Engineer: A glutamate sits amid the site on this DUF1871 domain-containing protein from an unclassified Geomicrobium, with acidic and hydrophobic residues around it.

The target is: MTQTIEIAVKKIIDEWDPQLLLLGGAPLDEYDVEIKQIIVQLEKTSDANHLANRIKQIFDESFSDDHDWNACVRVAHIIWQERSSNH

The starting nanobody is: QVQLQESGGGLVQPGGSLRLSCAASGSISGISWLGWYRQAPGKQRELVAAIPSDGSPNYADSVKGRFTISRDNAKNTVYLQMNSLKPEDTAVYYCTARSKSRSRMYWGQGTQVTVSS

Structure prediction before any mutation:
């Protein structure tokens, strides 16, 4: 159950690839530090929009950038649906 | 902290060449990826070329065969050789470095490349 959600979050984040690191040939574990932070936040958030805020905070800090809010919302909703499906 | 400084930009005619340099200084432990992005006015930033620490160079389709990325490990410097330049290559070019272990990405301030008659 927990391992399934971790696999799902990793797939969703790696497919998003907002900094194009994986497209640019980075190792497959390149986003894993941020993914772990998202997993921790997933247990602390009450809805998908709270998760979107946490994803944006994590990525903006990690990459010194301003990640698109709508993209963060889309990613968060997909993650939230995967959590609900695995409940 | 890592500091990145680009150099080598400028004005060049179509068909010409430029070589960009990006020198990294400061603590560089954990740098997993070095790359070049570019952004033209009114366009989204795009990845041009990258060297992951454990892999081969990667290029955007728009520059394959014309641009070459290389690295001097002793100097912690990355280069972008740009040949057969086109007006469409006009942009600010940014050097970047990713530290996975620090969960940080570092950006240079950018260097202007202008390809115009």

What meets that glutamate?

Analyst: It is the target's Glu30, met by the binder's Ser32, Arg98 and Lys100, numbering sequentially along each chain. Every structure and binding effect here is a computational prediction, not a measurement.

Engineer: Tell me whether the binder mutations Trp33→Tyr + Arg104→His + Met105→His affect binding.

Analyst: They seem to: predicted binding weakens greatly. Tyr33, in CDR1, loses tryptophan's hydrogen bond to the target's Gly24 backbone. In CDR3, His104 drops the salt bridge to Glu61, and His105 trades a backbone bond with Ser62 for a hydrogen bond to Glu30. The pose shifts, and no single mutation can be blamed.

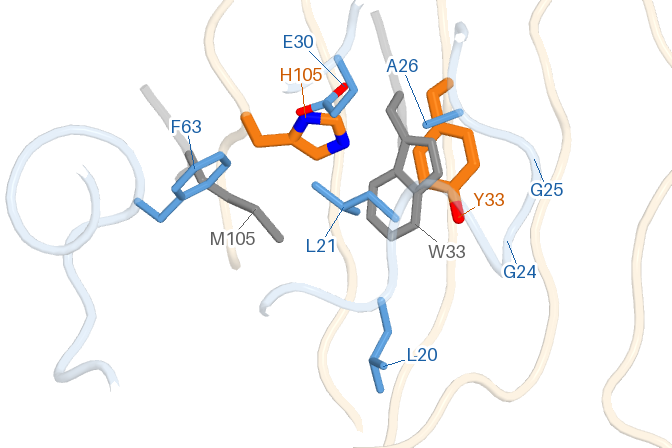
Trp33→Tyr and Met105→His near target Leu21, Gly24, Glu30 and Phe63, with old side chains gray, new ones orange and the target's blue. In every panel, a dashed line is a polar contact in that particular model; only those that persist from model to model count as bonds in the text.

Engineer: Does Pro52→Ile + Arg104→Lys represent an improvement?

Analyst: Yes, a predicted improvement, and both carry forward. Ile52, in CDR2, only grazes target Gly25 and Ala26, whereas proline rested against Gly25. Lys104 exchanges arginine's salt bridge for hydrogen bonds to the Glu61 backbone and Ser64. Those may help, but the mutations aren't separated.

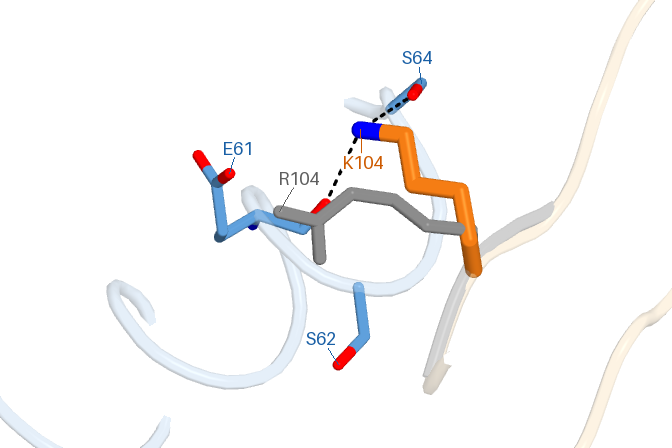
Arg104→Lys beside target Glu61, Ser62 and Ser64.

Engineer: Does Ile31→Phe + Trp33→Phe + Ser56→Thr improve recognition?

Analyst: Yes, modelled recognition improves, making this the best design so far. Phe33 gives up tryptophan's hydrogen bonds but lies against target Leu21, Gly24 and Ala26, a nonpolar patch suited to a plain ring. Binder positions 31 and 56 make no lasting contact before or after, though they could contribute indirectly.

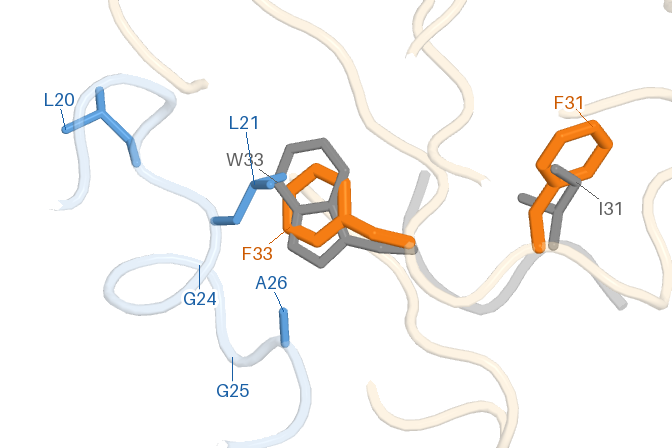
Trp33→Phe and Ile31→Phe, with target Leu21, Gly24 and Ala26.

Engineer: Does Lys100→Met hurt binding?

Analyst: Yes, it is predicted to hurt badly. Lys100, in CDR3, lies along target Asp29 and Glu30 and salt-bridges Asp29; neutral methionine holds neither. The binder's Arg102 takes over both acids, apparently without compensating, while Arg98 loses contact with Leu21.

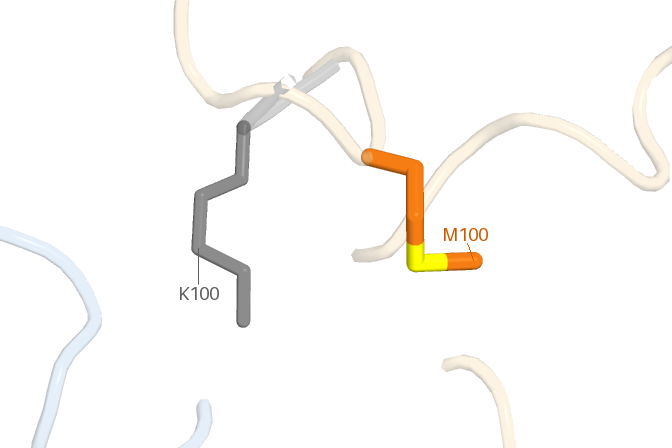
Lys100→Met, with the old binder laid onto the new pose and no target residue close enough to draw.

Engineer: Classify Lys100→Arg + Met105→Leu as affinity-enhancing, affinity-reducing or neutral.

Analyst: Affinity-reducing, as computed. Arg100 preserves the salt bridge to target Asp29. Leu105 keeps Phe63 but loses methionine's contact with Leu21 and its backbone bond to Ser64. Shorter reach may matter, though arginine could share the blame.

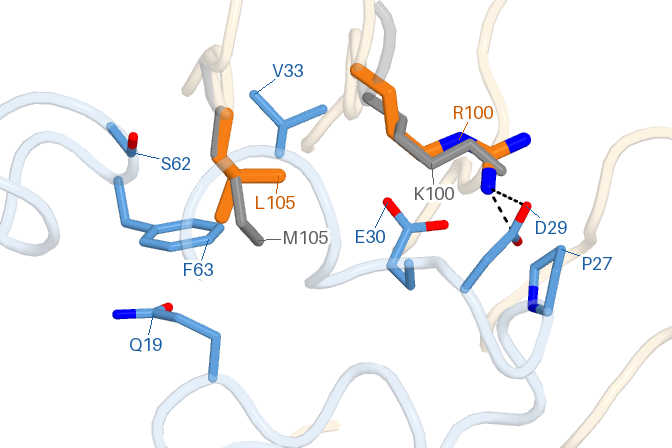
Met105→Leu and Lys100→Arg with target Asp29, Glu30, Ser62 and Phe63.

Engineer: Tell me whether Ile52→Tyr affects binding.

Analyst: It seems to: predicted binding falls sharply. Tyrosine turns isoleucine's light touch into packing and backbone hydrogen bonds along the target's Gly24–Pro27 stretch. But binder Ser32 loses Glu30, Phe33 loses Gly24 and Arg98 loses Leu21, suggesting that the ring displaces more useful contacts.

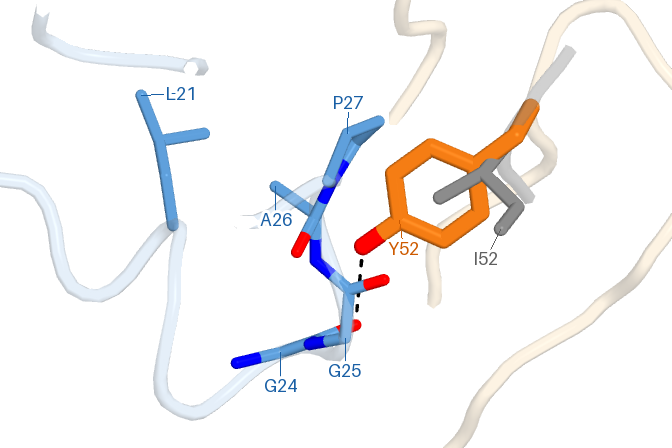
Ile52→Tyr beside target Gly24, Gly25, Ala26 and Pro27.

Engineer: Is Arg98→Trp an improvement?

Analyst: No, a large predicted regression. Arg98, in CDR3, lies against target Leu21 and Phe63 while salt-bridging Glu30 and Glu34. Tryptophan keeps that packing and hydrogen-bonds to Glu30, but cannot supply the charge these acids probably need. Binder Met105 also loses Leu21.

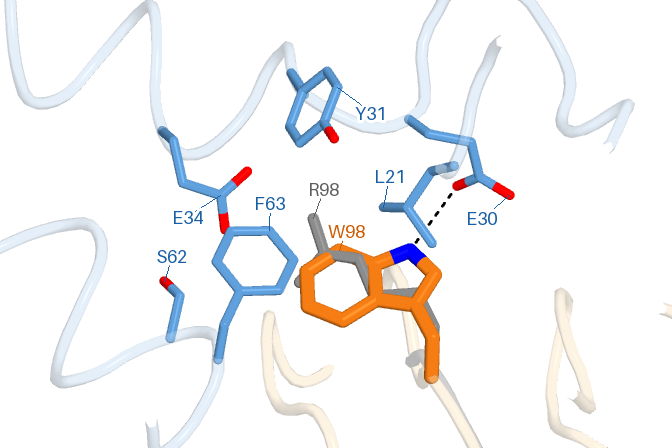
Arg98→Trp among target Leu21, Glu30, Glu34 and Phe63.

Engineer: Does Asn58→Val + Lys104→Arg confer better recognition?

Analyst: No, modelled recognition worsens greatly. Val58, in CDR2, touches target Gly24 as asparagine does. Arg104 pairs with Glu61, which lysine also does in this comparison, but lacks lysine's hydrogen bonds to the Glu61 backbone and Ser64. That fits a preference for lysine without isolating it.

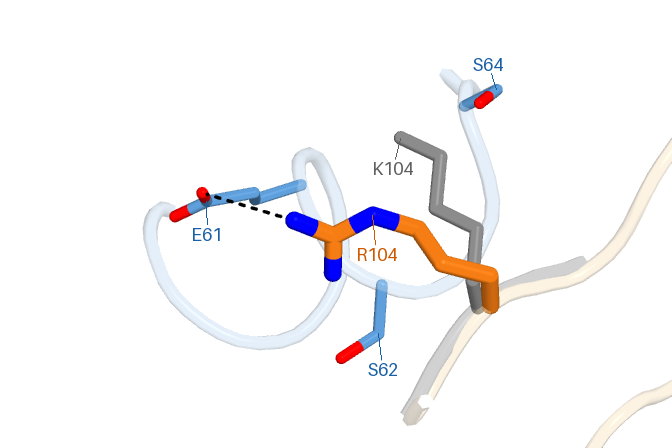
Lys104→Arg beside target Glu61, Ser62 and Ser64.

Engineer: Does Ile52→Trp + Asn58→Asp hurt binding?

Analyst: Yes, severely, by prediction. Trp52 spreads over target Gly25, Ala26 and Pro27, while Asp58 has only a faint hold on Gly24. Binder Phe33 loses Gly24 and Ala26, and framework Leu47 loses Leu20. As with tyrosine, bulk at 52 may disturb neighbors, although the aspartate could also cost something.

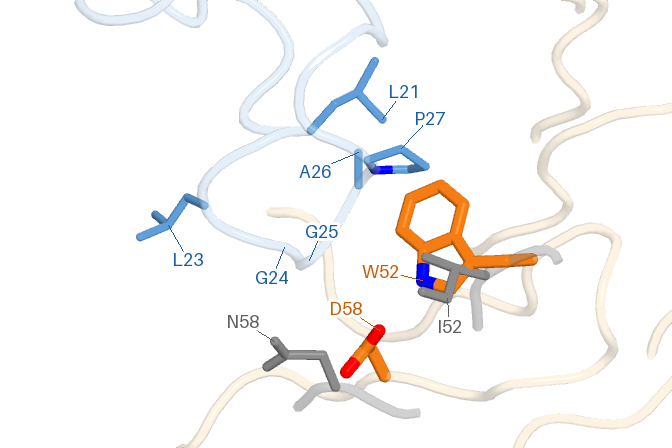
Ile52→Trp and Asn58→Asp along target Gly24 to Pro27.

Engineer: How would you classify Ser32→Asp?

Analyst: Affinity-enhancing in the predictions, so it joins the best design so far. This CDR1 serine hydrogen-bonds to target Glu30, whereas aspartate puts a like charge close to it. That would normally repel, so the contacts don't explain the gain.

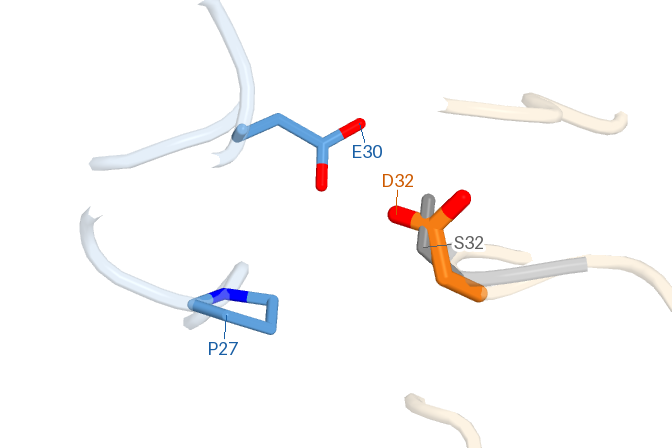
Ser32→Asp near target Pro27 and Glu30.

Engineer: Tell me whether Phe33→Leu + Asn58→Trp + Ser103→Thr affects binding.

Analyst: It seems to: predicted binding is far weaker. Beforehand, Phe33 covers the target's Leu21 patch, Asn58 hydrogen-bonds to the Gly24 backbone, and Ser103, in CDR3, bonds to Glu34 and Ser62. The variant has no reliable placement, so its contacts can't be interpreted.

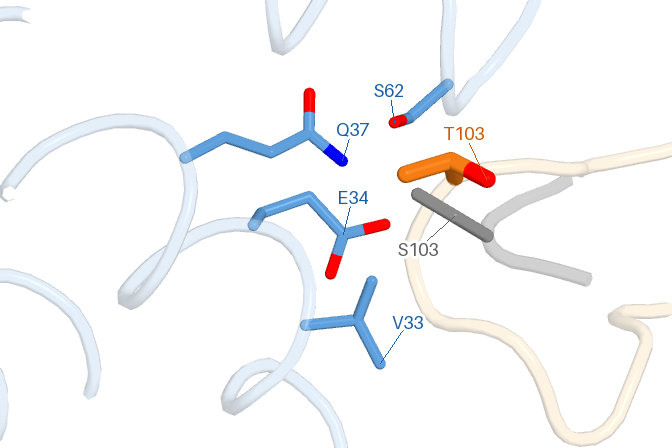
Ser103→Thr laid onto the earlier design's pose, near target Val33, Glu34 and Ser62.

Engineer: Does Asn58→Phe + Arg98→Lys + Ser103→Tyr represent an improvement?

Analyst: No, a major computed regression. Phe58 touches target Leu23 and Gly24 but forfeits the hydrogen bond. Lys98 keeps Glu30 and Phe63, losing Glu34 and Leu21. Tyr103 retains only Val33. Neither 98 nor 103 now engages Glu34, a plausible part of the cost.

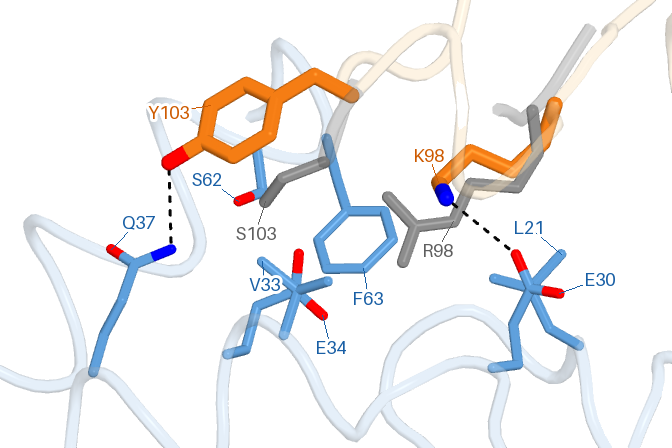
Arg98→Lys and Ser103→Tyr with target Glu30, Val33, Glu34 and Phe63.

Engineer: Does Phe33→Leu + Ser103→Asp improve recognition?

Analyst: No, predicted recognition is much worse. Leu33 keeps target Leu21 and Ala26 but misses Gly24. Asp103 still bonds to Ser62, yet replaces serine's hydrogen bond to Glu34 with a neighboring negative charge. Either reduced coverage or repulsion could be responsible.

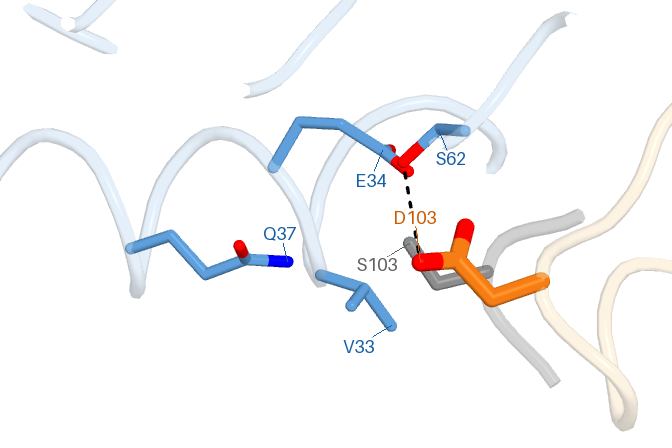
Ser103→Asp beside target Val33, Glu34 and Ser62.

Engineer: Does Lys104→Tyr + Met105→Ser hurt binding?

Analyst: Yes, it is expected to. Tyr104 bonds to target Ser64 but loses Glu61. Ser105 preserves the backbone bonds and Phe63 contact, but no longer reaches Leu21, and binder Arg98 loses Leu21 too. The surviving backbone bonds may limit the damage.

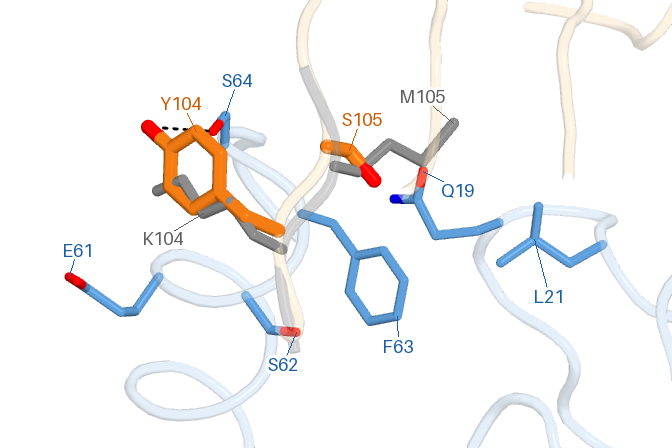
Met105→Ser and Lys104→Tyr with target Leu21, Glu61, Phe63 and Ser64.

Engineer: Classify Phe33→Arg + Ser103→Gly + Lys104→Arg.

Analyst: Strongly affinity-reducing, as modelled. Arg33 leaves the target's Leu21 patch for Pro27 and a salt bridge with Glu30. Gly103 keeps only its backbone bond to Ser62, and Arg104 pairs with Glu61 but loses Ser64. New salt bridges apparently don't repay the lost packing and hydrogen bonds.

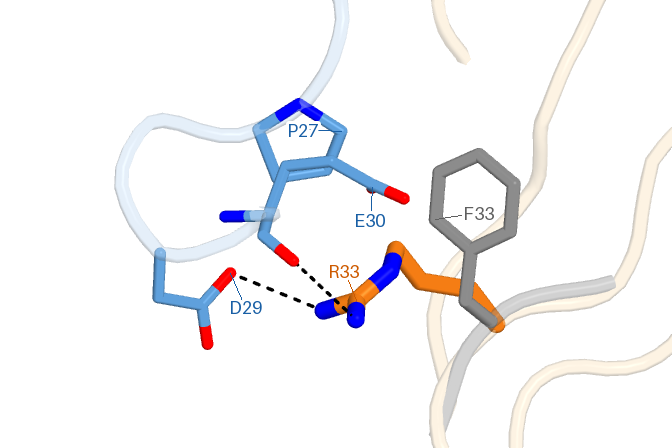
Phe33→Arg, with the old binder laid onto the new pose, near target Pro27, Asp29 and Glu30.

Engineer: Tell me whether Ile52→Thr + Arg98→Leu + Lys104→His affects binding.

Analyst: It seems to: predicted binding drops steeply. Thr52 still only brushes the target, and His104 keeps lysine's hydrogen bonds. Leu98 retains packing with Leu21 and Phe63 but loses both salt bridges, and binder Ser103 loses Glu34. Given the tryptophan round, position 98 is the likeliest cause.

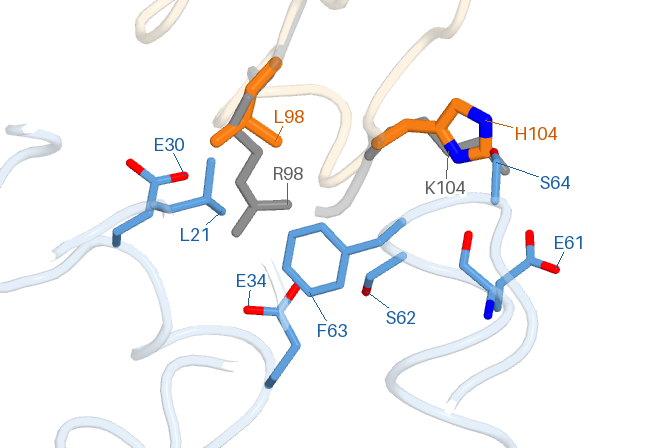
Arg98→Leu and Lys104→His with target Glu30, Glu34, Glu61 and Ser64.

Engineer: Which design is best overall?

Analyst: The one carrying Ile31→Phe + Ser32→Asp + Trp33→Phe + Pro52→Ile + Ser56→Thr + Arg104→Lys. Its modelled interface is confident, and its predicted binding is far better than the start's.

Its sequence is: QVQLQESGGGLVQPGGSLRLSCAASGSISGFDFLGWYRQAPGKQRELVAAIISDGTPNYADSVKGRFTISRDNAKNTVYLQMNSLKPEDTAVYYCTARSKSRSKMYWGQGTQVTVSS

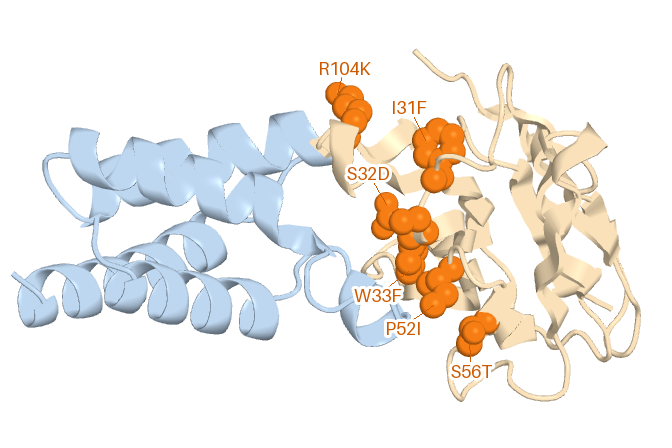
The whole final complex, target pale blue and binder pale orange, with side chains that differ from the start as orange spheres.

Engineer: What does this target want from a binder?

Analyst: The predictions favor positive charge placed against its acids: binder Arg98 spanning Glu30 and Glu34 while lying against Leu21 and Phe63, and Lys100 at Asp29. Uncharged replacements at either position fare badly even alone. Asp32 is a favored but unexplained exception.

With less certainty, since these mutations come in groups, they favor Phe33 and Met105 as hydrophobic cover for Leu21, small polar Ser103 at Glu34, Lys104 at Glu61 and Ser64, and Asn58 bonding to Gly24. The unvaried framework residues Tyr37, Arg45, Leu47 and Trp107 complete the interface.

They disfavor large aromatics at 52 and, more tentatively, bulk or negative charge at 103. Extra contacts seem a poor trade when they pull the binder's other residues away from the target's Leu21, Gly24 and Glu30.